The target is BgtE-5889, a protein from the powdery mildew fungus Blumeria graminis. Its binding site consists of hydrophobic strands and an adjoining glycine-rich loop, with polar residues and an acidic patch at the margins.

Target sequence: MRSANLASLSLFFGFLILESAADYVCSGGTRIPDNDVEARANQIYSRGVSLNASRTPGQDRVEDIEFDGDADSGDLAFTGDFYPQITSSGTYKITVDYPSKKILLLETTVFVGGNIVVNCKKH

Starting design, a 68-residue minibinder: MNFSEEEYDEMLTMLVEGYLEVEALMKRTGSNSEADKMTLRLLYLMAAITQKKAKEERKRERRRRAAQ

Predicted structure:
């Protein structure tokens, strides 16, 4: 009975993990797993911190990172390109807060007579 | 008149998805009507205006936070 309880507990945790898993949903129905967005967001954050060390205050871009704000103002964010594995098409960008590491935006570009940038929604 | 960033995002999402729905309907029905084409053009123009306003509001909000 106790070994059956361990197996039951493993299945229960597996169901909880699956039930709590969330995706970002972008226009056109593309779903991007949270883990992929978070992994790229962590890369963008680490690179943004490194590049910010040599950045001139107010400089909007250093290499592959776009900067918004400055650390001294208490309002600094990093934006980088994102190439999700689930799709080979589309243009995506992630914006991450400094220092909280919160994902502020996941943006996609949709062609609807012209290019329009729309936020993806976390579900 | 100015909406919040979230309100502009909701409006923009609705306009983009409305465009895609009309476009899909035209493909399913084989429509090439001028009314349907004008509808798509209007939806794009409204989305472009909404996106511009959303960007302006994001800048305004960041300036407000920076001034605190």
């Amino acid at each position: 009975m106790r070994s059956a309880n361990l197996a039951s507990l493993s299945l229960f945790f597996g169901f909880l993990i699956l039930e709590s898993a969330a995706d970002y949903v972008c226009s056109g129905g593309t779903r991007i797993p949270d883990n992929d967005v978070e992994a790229r967001a962590n890369q963008i954050y680490s690179r943004g911190v490194s590049l910010n060390a040599s950045r001139t205050p107010g400089q909007d871009r250093v290499e592959d990172i776009e900067f918004d704000g400055d650390a001294d103002s208490g309002d600094l964010a990093f934006t980088g390109d994102f190439y999700p594995q689930i799709t080979s098409s589309g243009t995506y960008k992630i914006t991450v807060d400094y220092p909280s590491k919160k994902i502020l935006l996941l943006e996609t570009t949709v062609f609807v007579g012209g290019n329009i940038v729309v936020n993806c929604k976390k579900h | 008149m100015n909406f919040s960033e979230e309100e502009y995002d909701e409006m923009l999402t609705m306009l983009v998805e409305g465009y895609l729905e009309v476009e899909a309907l035209m493909k399913r029905t084989g429509s090439n009507s001028e009314a349907d084409k004008m509808t798509l053009r209007l939806l794009y123009l409204m989305a472009a205006i909404t996106q511009k306003k959303a960007k302006e509001e994001r800048k305004r909000e960041r300036r407000r936070r920076a001034a605190q």

Every structure and every effect on binding described here is computed, not measured.

The binder lays two helices across the site. On helix 1, L12, V16, Y19 and L20 cover the target's V110, V112, I116 and V118. On helix 2, Y44, A47 and Q51 gather around target I116, while R58 and R62 reach toward target L105 and the acidic patch. Each mutant is made from and compared with the current lead, the best design up to that point.

## Mutant 1: L12F, L20F, A47G

Combining L12F, L20F and A47G is predicted to impair binding severely. In the starting design, L12 rests against target I116 and V118, L20 against V112, and A47 against I116. The mutant cannot be placed reliably on the target, so its contacts are unknown. The rings may be too bulky, and glycine may loosen helix 2, but these effects cannot be separated. The starting design stays.

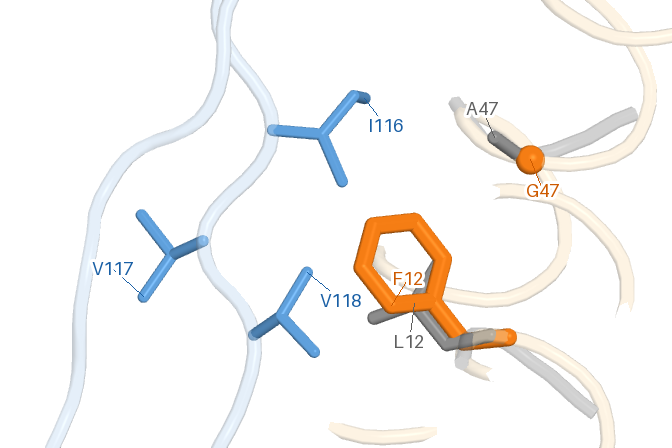
L12F and A47G laid onto the earlier pose near target I116, V117 and V118, with old side chains gray, new ones orange and target residues blue. Dashes in these pictures mark polar contacts in a single prediction; the discussion ignores those that don't recur across predictions.

## Mutant 2: E10D, L12M, R58N

So here's the deal with the E10D, L12M and R58N mutant: it is predicted to bind worse. D10 turns a glancing contact with target K121 into a salt bridge. However, M12 only grazes target I116 and V117, and N58 gives up the arginine's contact with target L105. The lost hydrophobic packing plausibly outweighs the new charge pair, and the mutant is dropped.

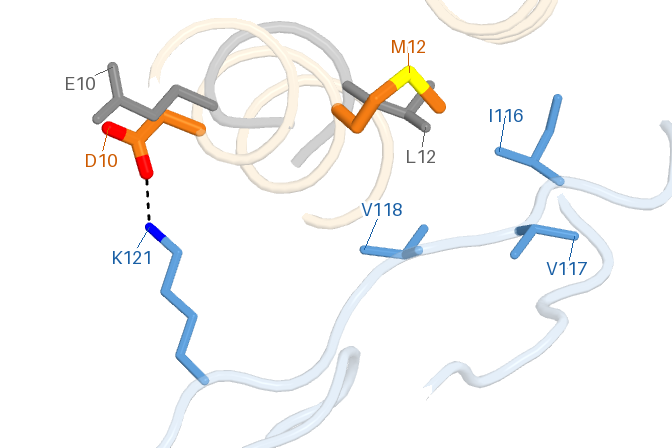
L12M and E10D with target I116, V117, V118 and K121.

## Mutant 3: V16K, L20V, R65K

The set V16K, L20V and R65K, compared with the current lead, is predicted to reduce affinity sharply. Binder V16 sits among target V110, V112, I116 and V118, with L20 also on V112, whereas R65 has no stable partner. No dependable complex emerges. Burying a charge at position 16 is the likeliest cause, though it is not tested alone. Nothing is kept.

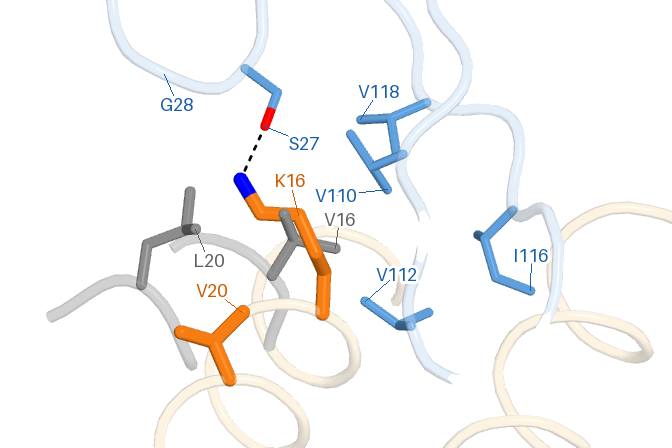
V16K and L20V with target S27, G28, V110, V112, I116 and V118.

## Mutant 4: Q51E

The Q51E mutant, set against the current lead, is a stronger binder in the prediction. On helix 2, Q51 lies against target I116 and V117 and hydrogen-bonds to the V117 backbone. The similarly shaped glutamate retains that bond and the I116 contact but loses the packing against V117. These contacts do not explain the gain. Q51E is carried forward.

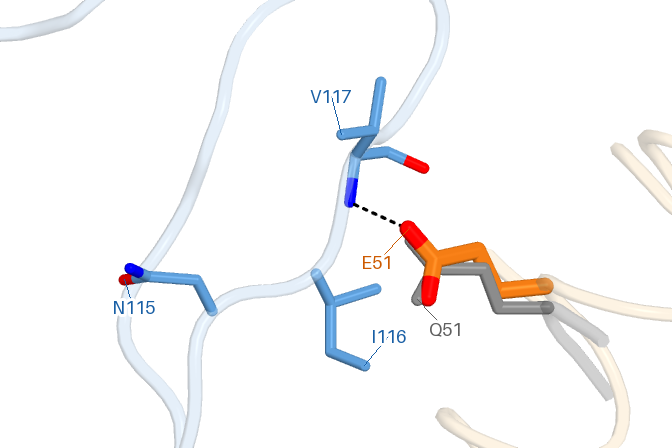
Q51E with target N115, I116 and V117.

## Mutant 5: D9S, A54V

D9S with A54V is predicted to improve binding. On helix 1, serine preserves the aspartate's hydrogen bond to target N119 without the charge. On helix 2, neither alanine nor valine at position 54 makes lasting contact with the target. The source of the improvement is unclear, and both replacements join the current lead.

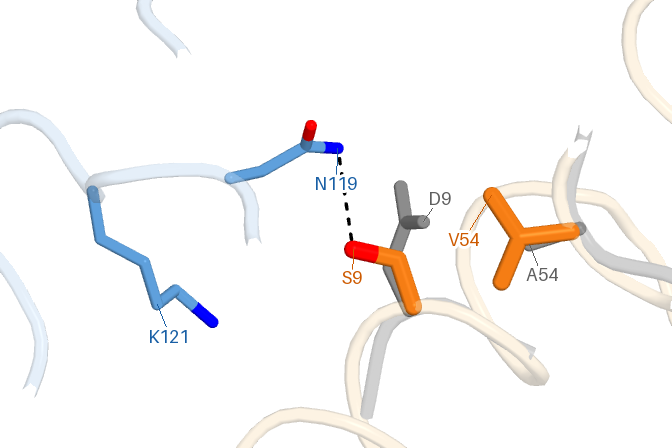
D9S and A54V with target N119 and K121.

## Mutant 6: A35E

With A35E, the expectation is that binding stays about the same. This helix 2 position does not engage the target with either side chain. Elsewhere, binder R62 stops packing against target D68, at no evident cost. The current lead is unchanged.

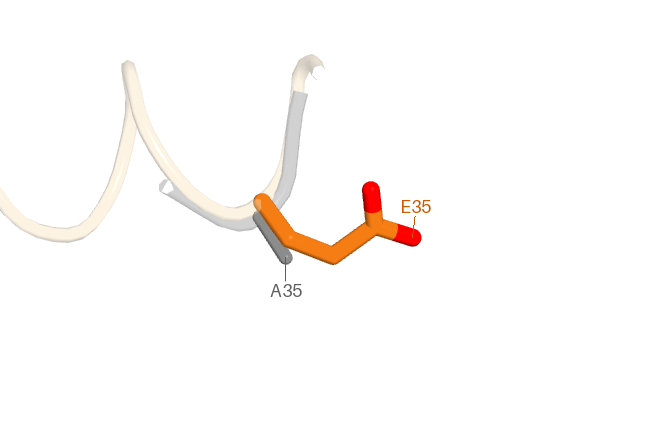
A35E, with no target residue close enough to be drawn.

## Mutant 7: R62H

R62H, compared with the current lead, is predicted to preserve affinity. Near the end of helix 2, R62 engages target D68 and D75 through salt bridges, packing and backbone hydrogen bonds. Histidine only touches and hydrogen-bonds to D75. The arginine's network therefore seems to contribute less than its extent suggests, perhaps because water competes for these charges. The current lead keeps R62.

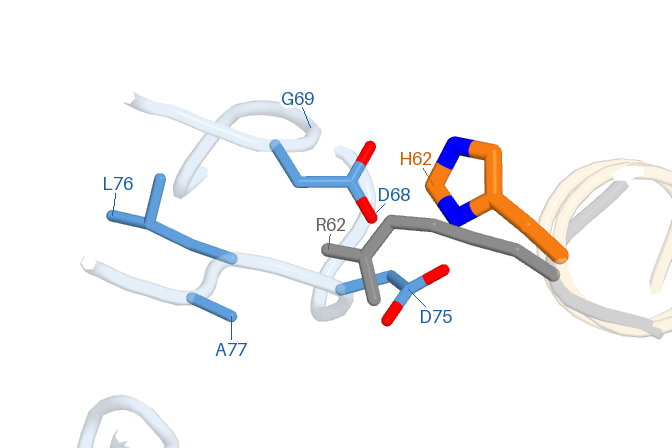
R62H with target D68, G69, D75, L76 and A77.

## Mutant 8: L12F, A48L, R62F

The L12F, A48L and R62F mutant is modelled as a far weaker binder. In the current lead, L12 fits against target I116 and V118, A48 brushes I116, and R62 pairs with the acidic patch. The mutant finds no convincing placement and is discarded. L12F also appears in mutant 1, which hints at crowding there, although the larger L48 or the uncharged F62 could contribute.

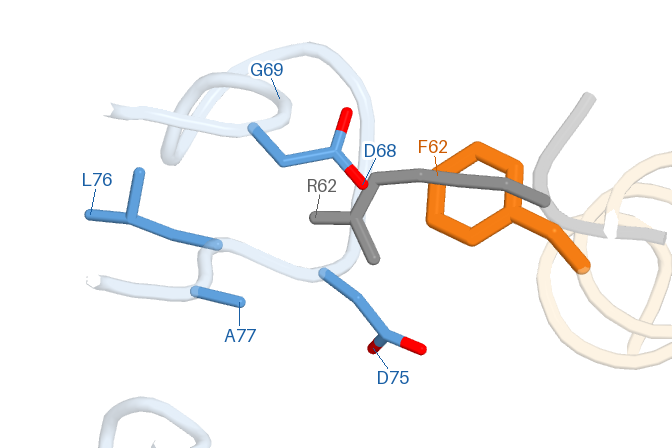
R62F with target D68, G69, D75, L76 and A77.

## Mutant 9: A47L, R62Y, R65N

Together, A47L, R62Y and R65N are expected to impair binding greatly. L47 reaches target V112 as well as I116, but binder Y44 loses its own contact with V112, suggesting competition for space. Y62 retains only packing against target D68, and N65 loses the salt bridge that R65 makes to target D75 in the current lead. Crowding, the loss of both positive charges, or the two together may be responsible. None is carried forward.

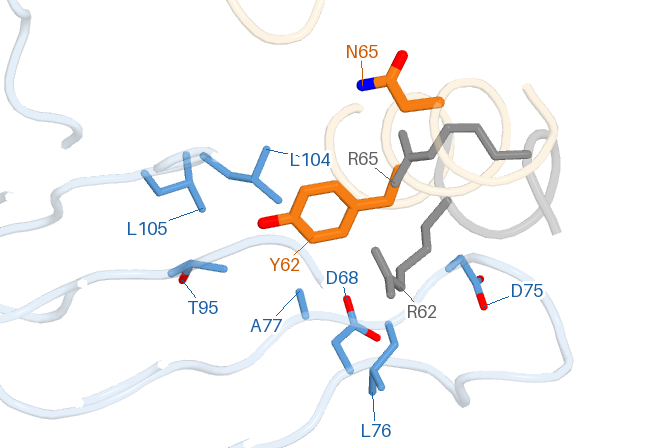
R62Y and R65N with target residues including D68, D75 and L105.

## Mutant 10: E10F

Here's the deal with E10F: predicted binding is about the same. On helix 1, E10 forms a salt bridge with target K121 in the current lead, while phenylalanine finds no regular partner. That peripheral charge pair appears dispensable. With nothing gained, E10 stays.

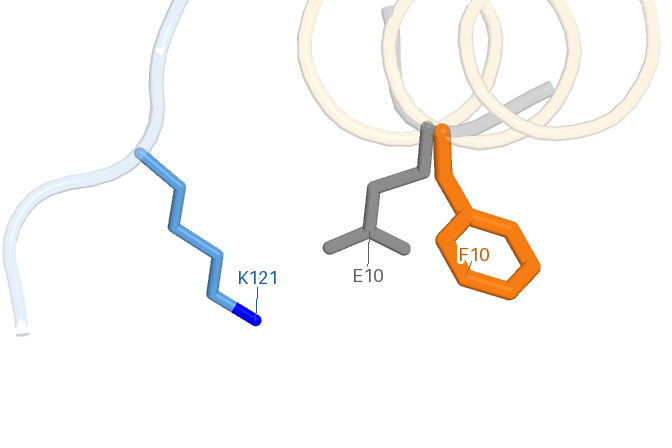
E10F with target K121.

## Mutant 11: E10K, T13K, R58G

The combination of E10K, T13K and R58G is predicted to reduce affinity. K13 packs against target V118 and hydrogen-bonds to the N119 backbone, where threonine makes only light contact. However, K10 loses the bridge to target K121, and G58 loses both packing with target L105 and a salt bridge to E107. Binder S9 also loses its bond to target N119, and binder V16 and R62 their packing against V118 and D68, respectively. The losses seem to dominate, and the current lead stands.

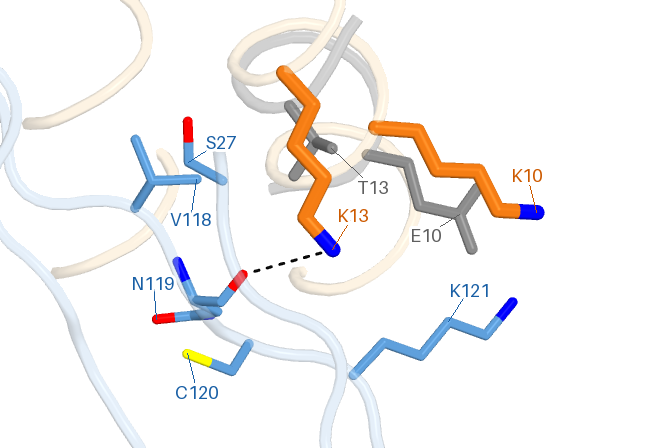
T13K and E10K with target S27, V118, N119, C120 and K121.

## Mutant 12: L12V, Y19E, E51I

The L12V, Y19E and E51I mutant, set against the current lead, is computed to be a much weaker binder. It shortens the side chain covering target I116 and V118, puts a charge where Y19 meets target V112 and G113, and removes the polar group that suits the target's V117 backbone. Any of these could hurt, and no trustworthy bound structure is available to distinguish them. The mutant is set aside.

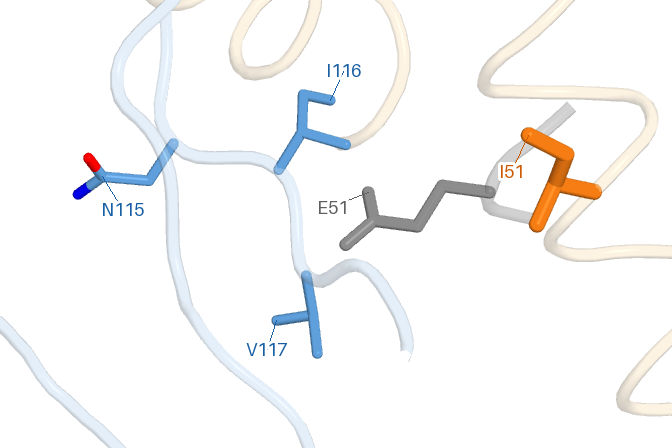
E51I laid onto the earlier pose, with target N115, I116 and V117.

## Mutant 13: E17D, A35E, R58W

Introducing E17D, A35E and R58W is expected to improve binding. Where E17 merely skims target S27, the shorter D17 packs against it and hydrogen-bonds to both S27 and the G28 backbone. W58 trades the salt bridge with target E107 for broader packing across T95, L104 and L105, a surface suited to a large ring. Binder E5 gains a hydrogen bond to target N119, while R62 swaps its salt bridges with target D68 and D75 for one with D97 and adds a bond to the L76 backbone.

E35 still has no target partner and is neutral alone, so D17, W58 or both are the likelier contributors. All three replacements enter the current lead.

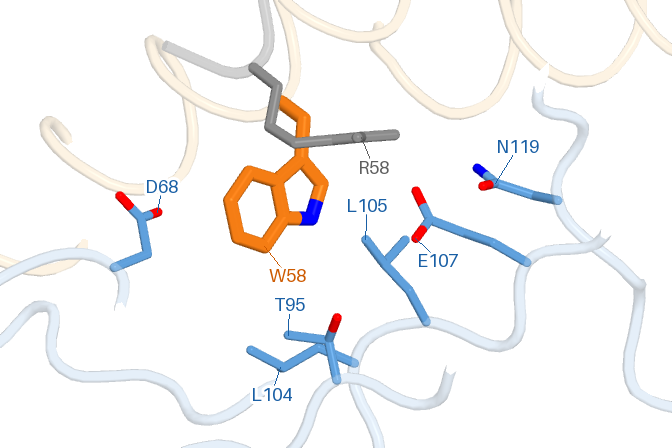
R58W with target D68, T95, L104, L105, E107 and N119.

## Mutant 14: Y44F, A47N, E51L

For Y44F, A47N and E51L, the prediction is much worse binding. All three original side chains contact target I116, with Y44 also covering V112, G113 and G114, and E51 bonding to the V117 backbone. How the mutant would sit is unresolved. Polar asparagine may fit poorly against I116, and a leucine side chain cannot hydrogen-bond, but no single cause is established. The current lead is retained.

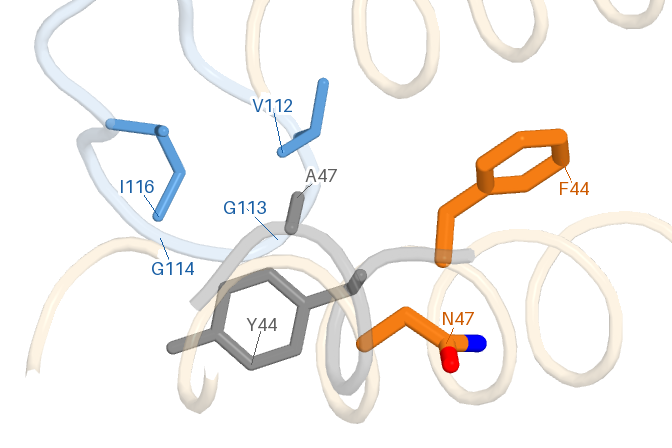
Y44F and A47N with target V112, G113, G114 and I116.

## Mutant 15: D17Y, Y19L, R62H

D17Y, Y19L and R62H, compared with the current lead, are predicted to reduce affinity greatly. Y17 loses target S27 and G28, L19 keeps target V112 but loses the G113 backbone bond, and H62 disengages. The binder shifts, picking up contacts through E23, E51 and R64 while V16 leaves target V112 and V118. Because R62H alone is tolerated in an earlier lead, suspicion falls more on positions 17 and 19. None is adopted.

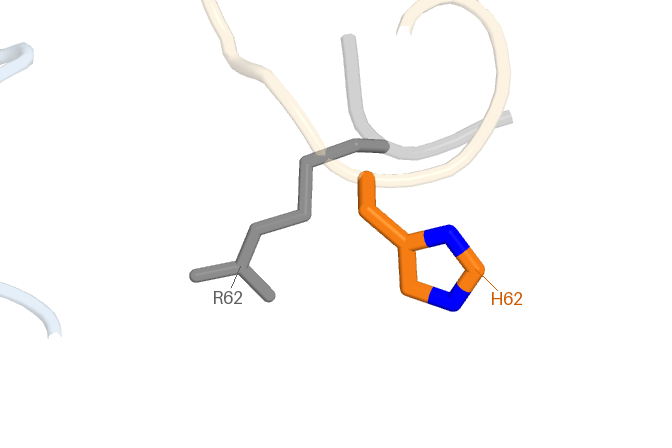
R62H with the old binder laid onto the new pose and no target residue close enough to be drawn.

## Mutant 16: S9D, T13D, D17E

The S9D, T13D and D17E mutant is expected to bind about as well as the current lead. D9 and D13 both form salt bridges with target K121, and binder K59 gains one with D68. Meanwhile, E17 loses target S27 and G28, binder V16 loses I116 and V118, and binder L20 loses V110. Gains and losses appear to cancel, so the current lead stays.

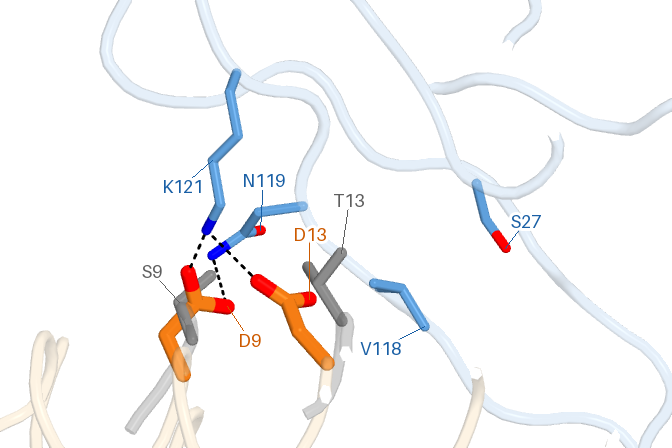
S9D and T13D with target S27, V118, N119 and K121.

## The resulting design

The best design overall is mutant 13, which carries D9S, E17D, A35E, Q51E, A54V and R58W and is predicted to bind far better than the start.

Final sequence: MNFSEEEYSEMLTMLVDGYLEVEALMKRTGSNSEEDKMTLRLLYLMAAITEKKVKEEWKRERRRRAAQ

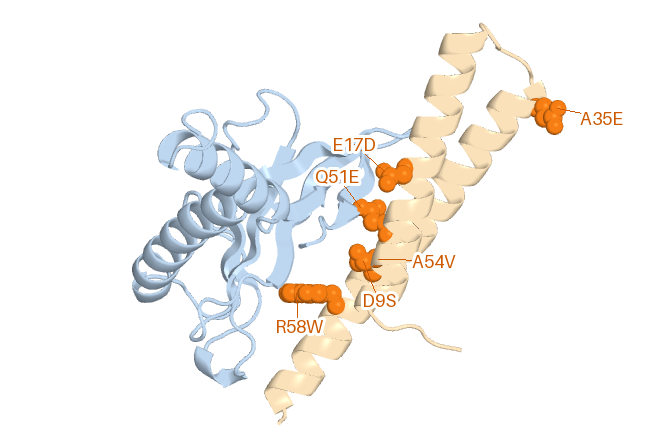
The whole final complex, with the target pale blue, the binder pale orange and side chains that differ from the start as orange spheres.

## What this target wants

The predictions favor a closely fitted hydrophobic face over target V110, V112, I116 and V118. On the binder, that means aliphatic L12, V16 and L20, tyrosines at 19 and 44 along the target's glycine-rich loop, and a small alanine at 47. Every mutant that alters this group fares worse, although always with several replacements at once, so the individual requirements remain inferences.

Around that core, the predictions favor glutamate at binder position 51, the only gain traced to a single replacement. They also favor a short hydrogen-bonding aspartate at 17 beside target S27 and G28 together with tryptophan at 58 over target T95, L104 and L105, and serine at 9 paired with valine at 54. Binder positions 10, 35 and 62 each tolerate the single replacement tried.

The changes to avoid, on these predictions, are adding charge or bulk to the core, shrinking position 58 and making position 51 hydrophobic. Extra salt bridges to target K121 bring no predicted gain when they come with a loss of core packing.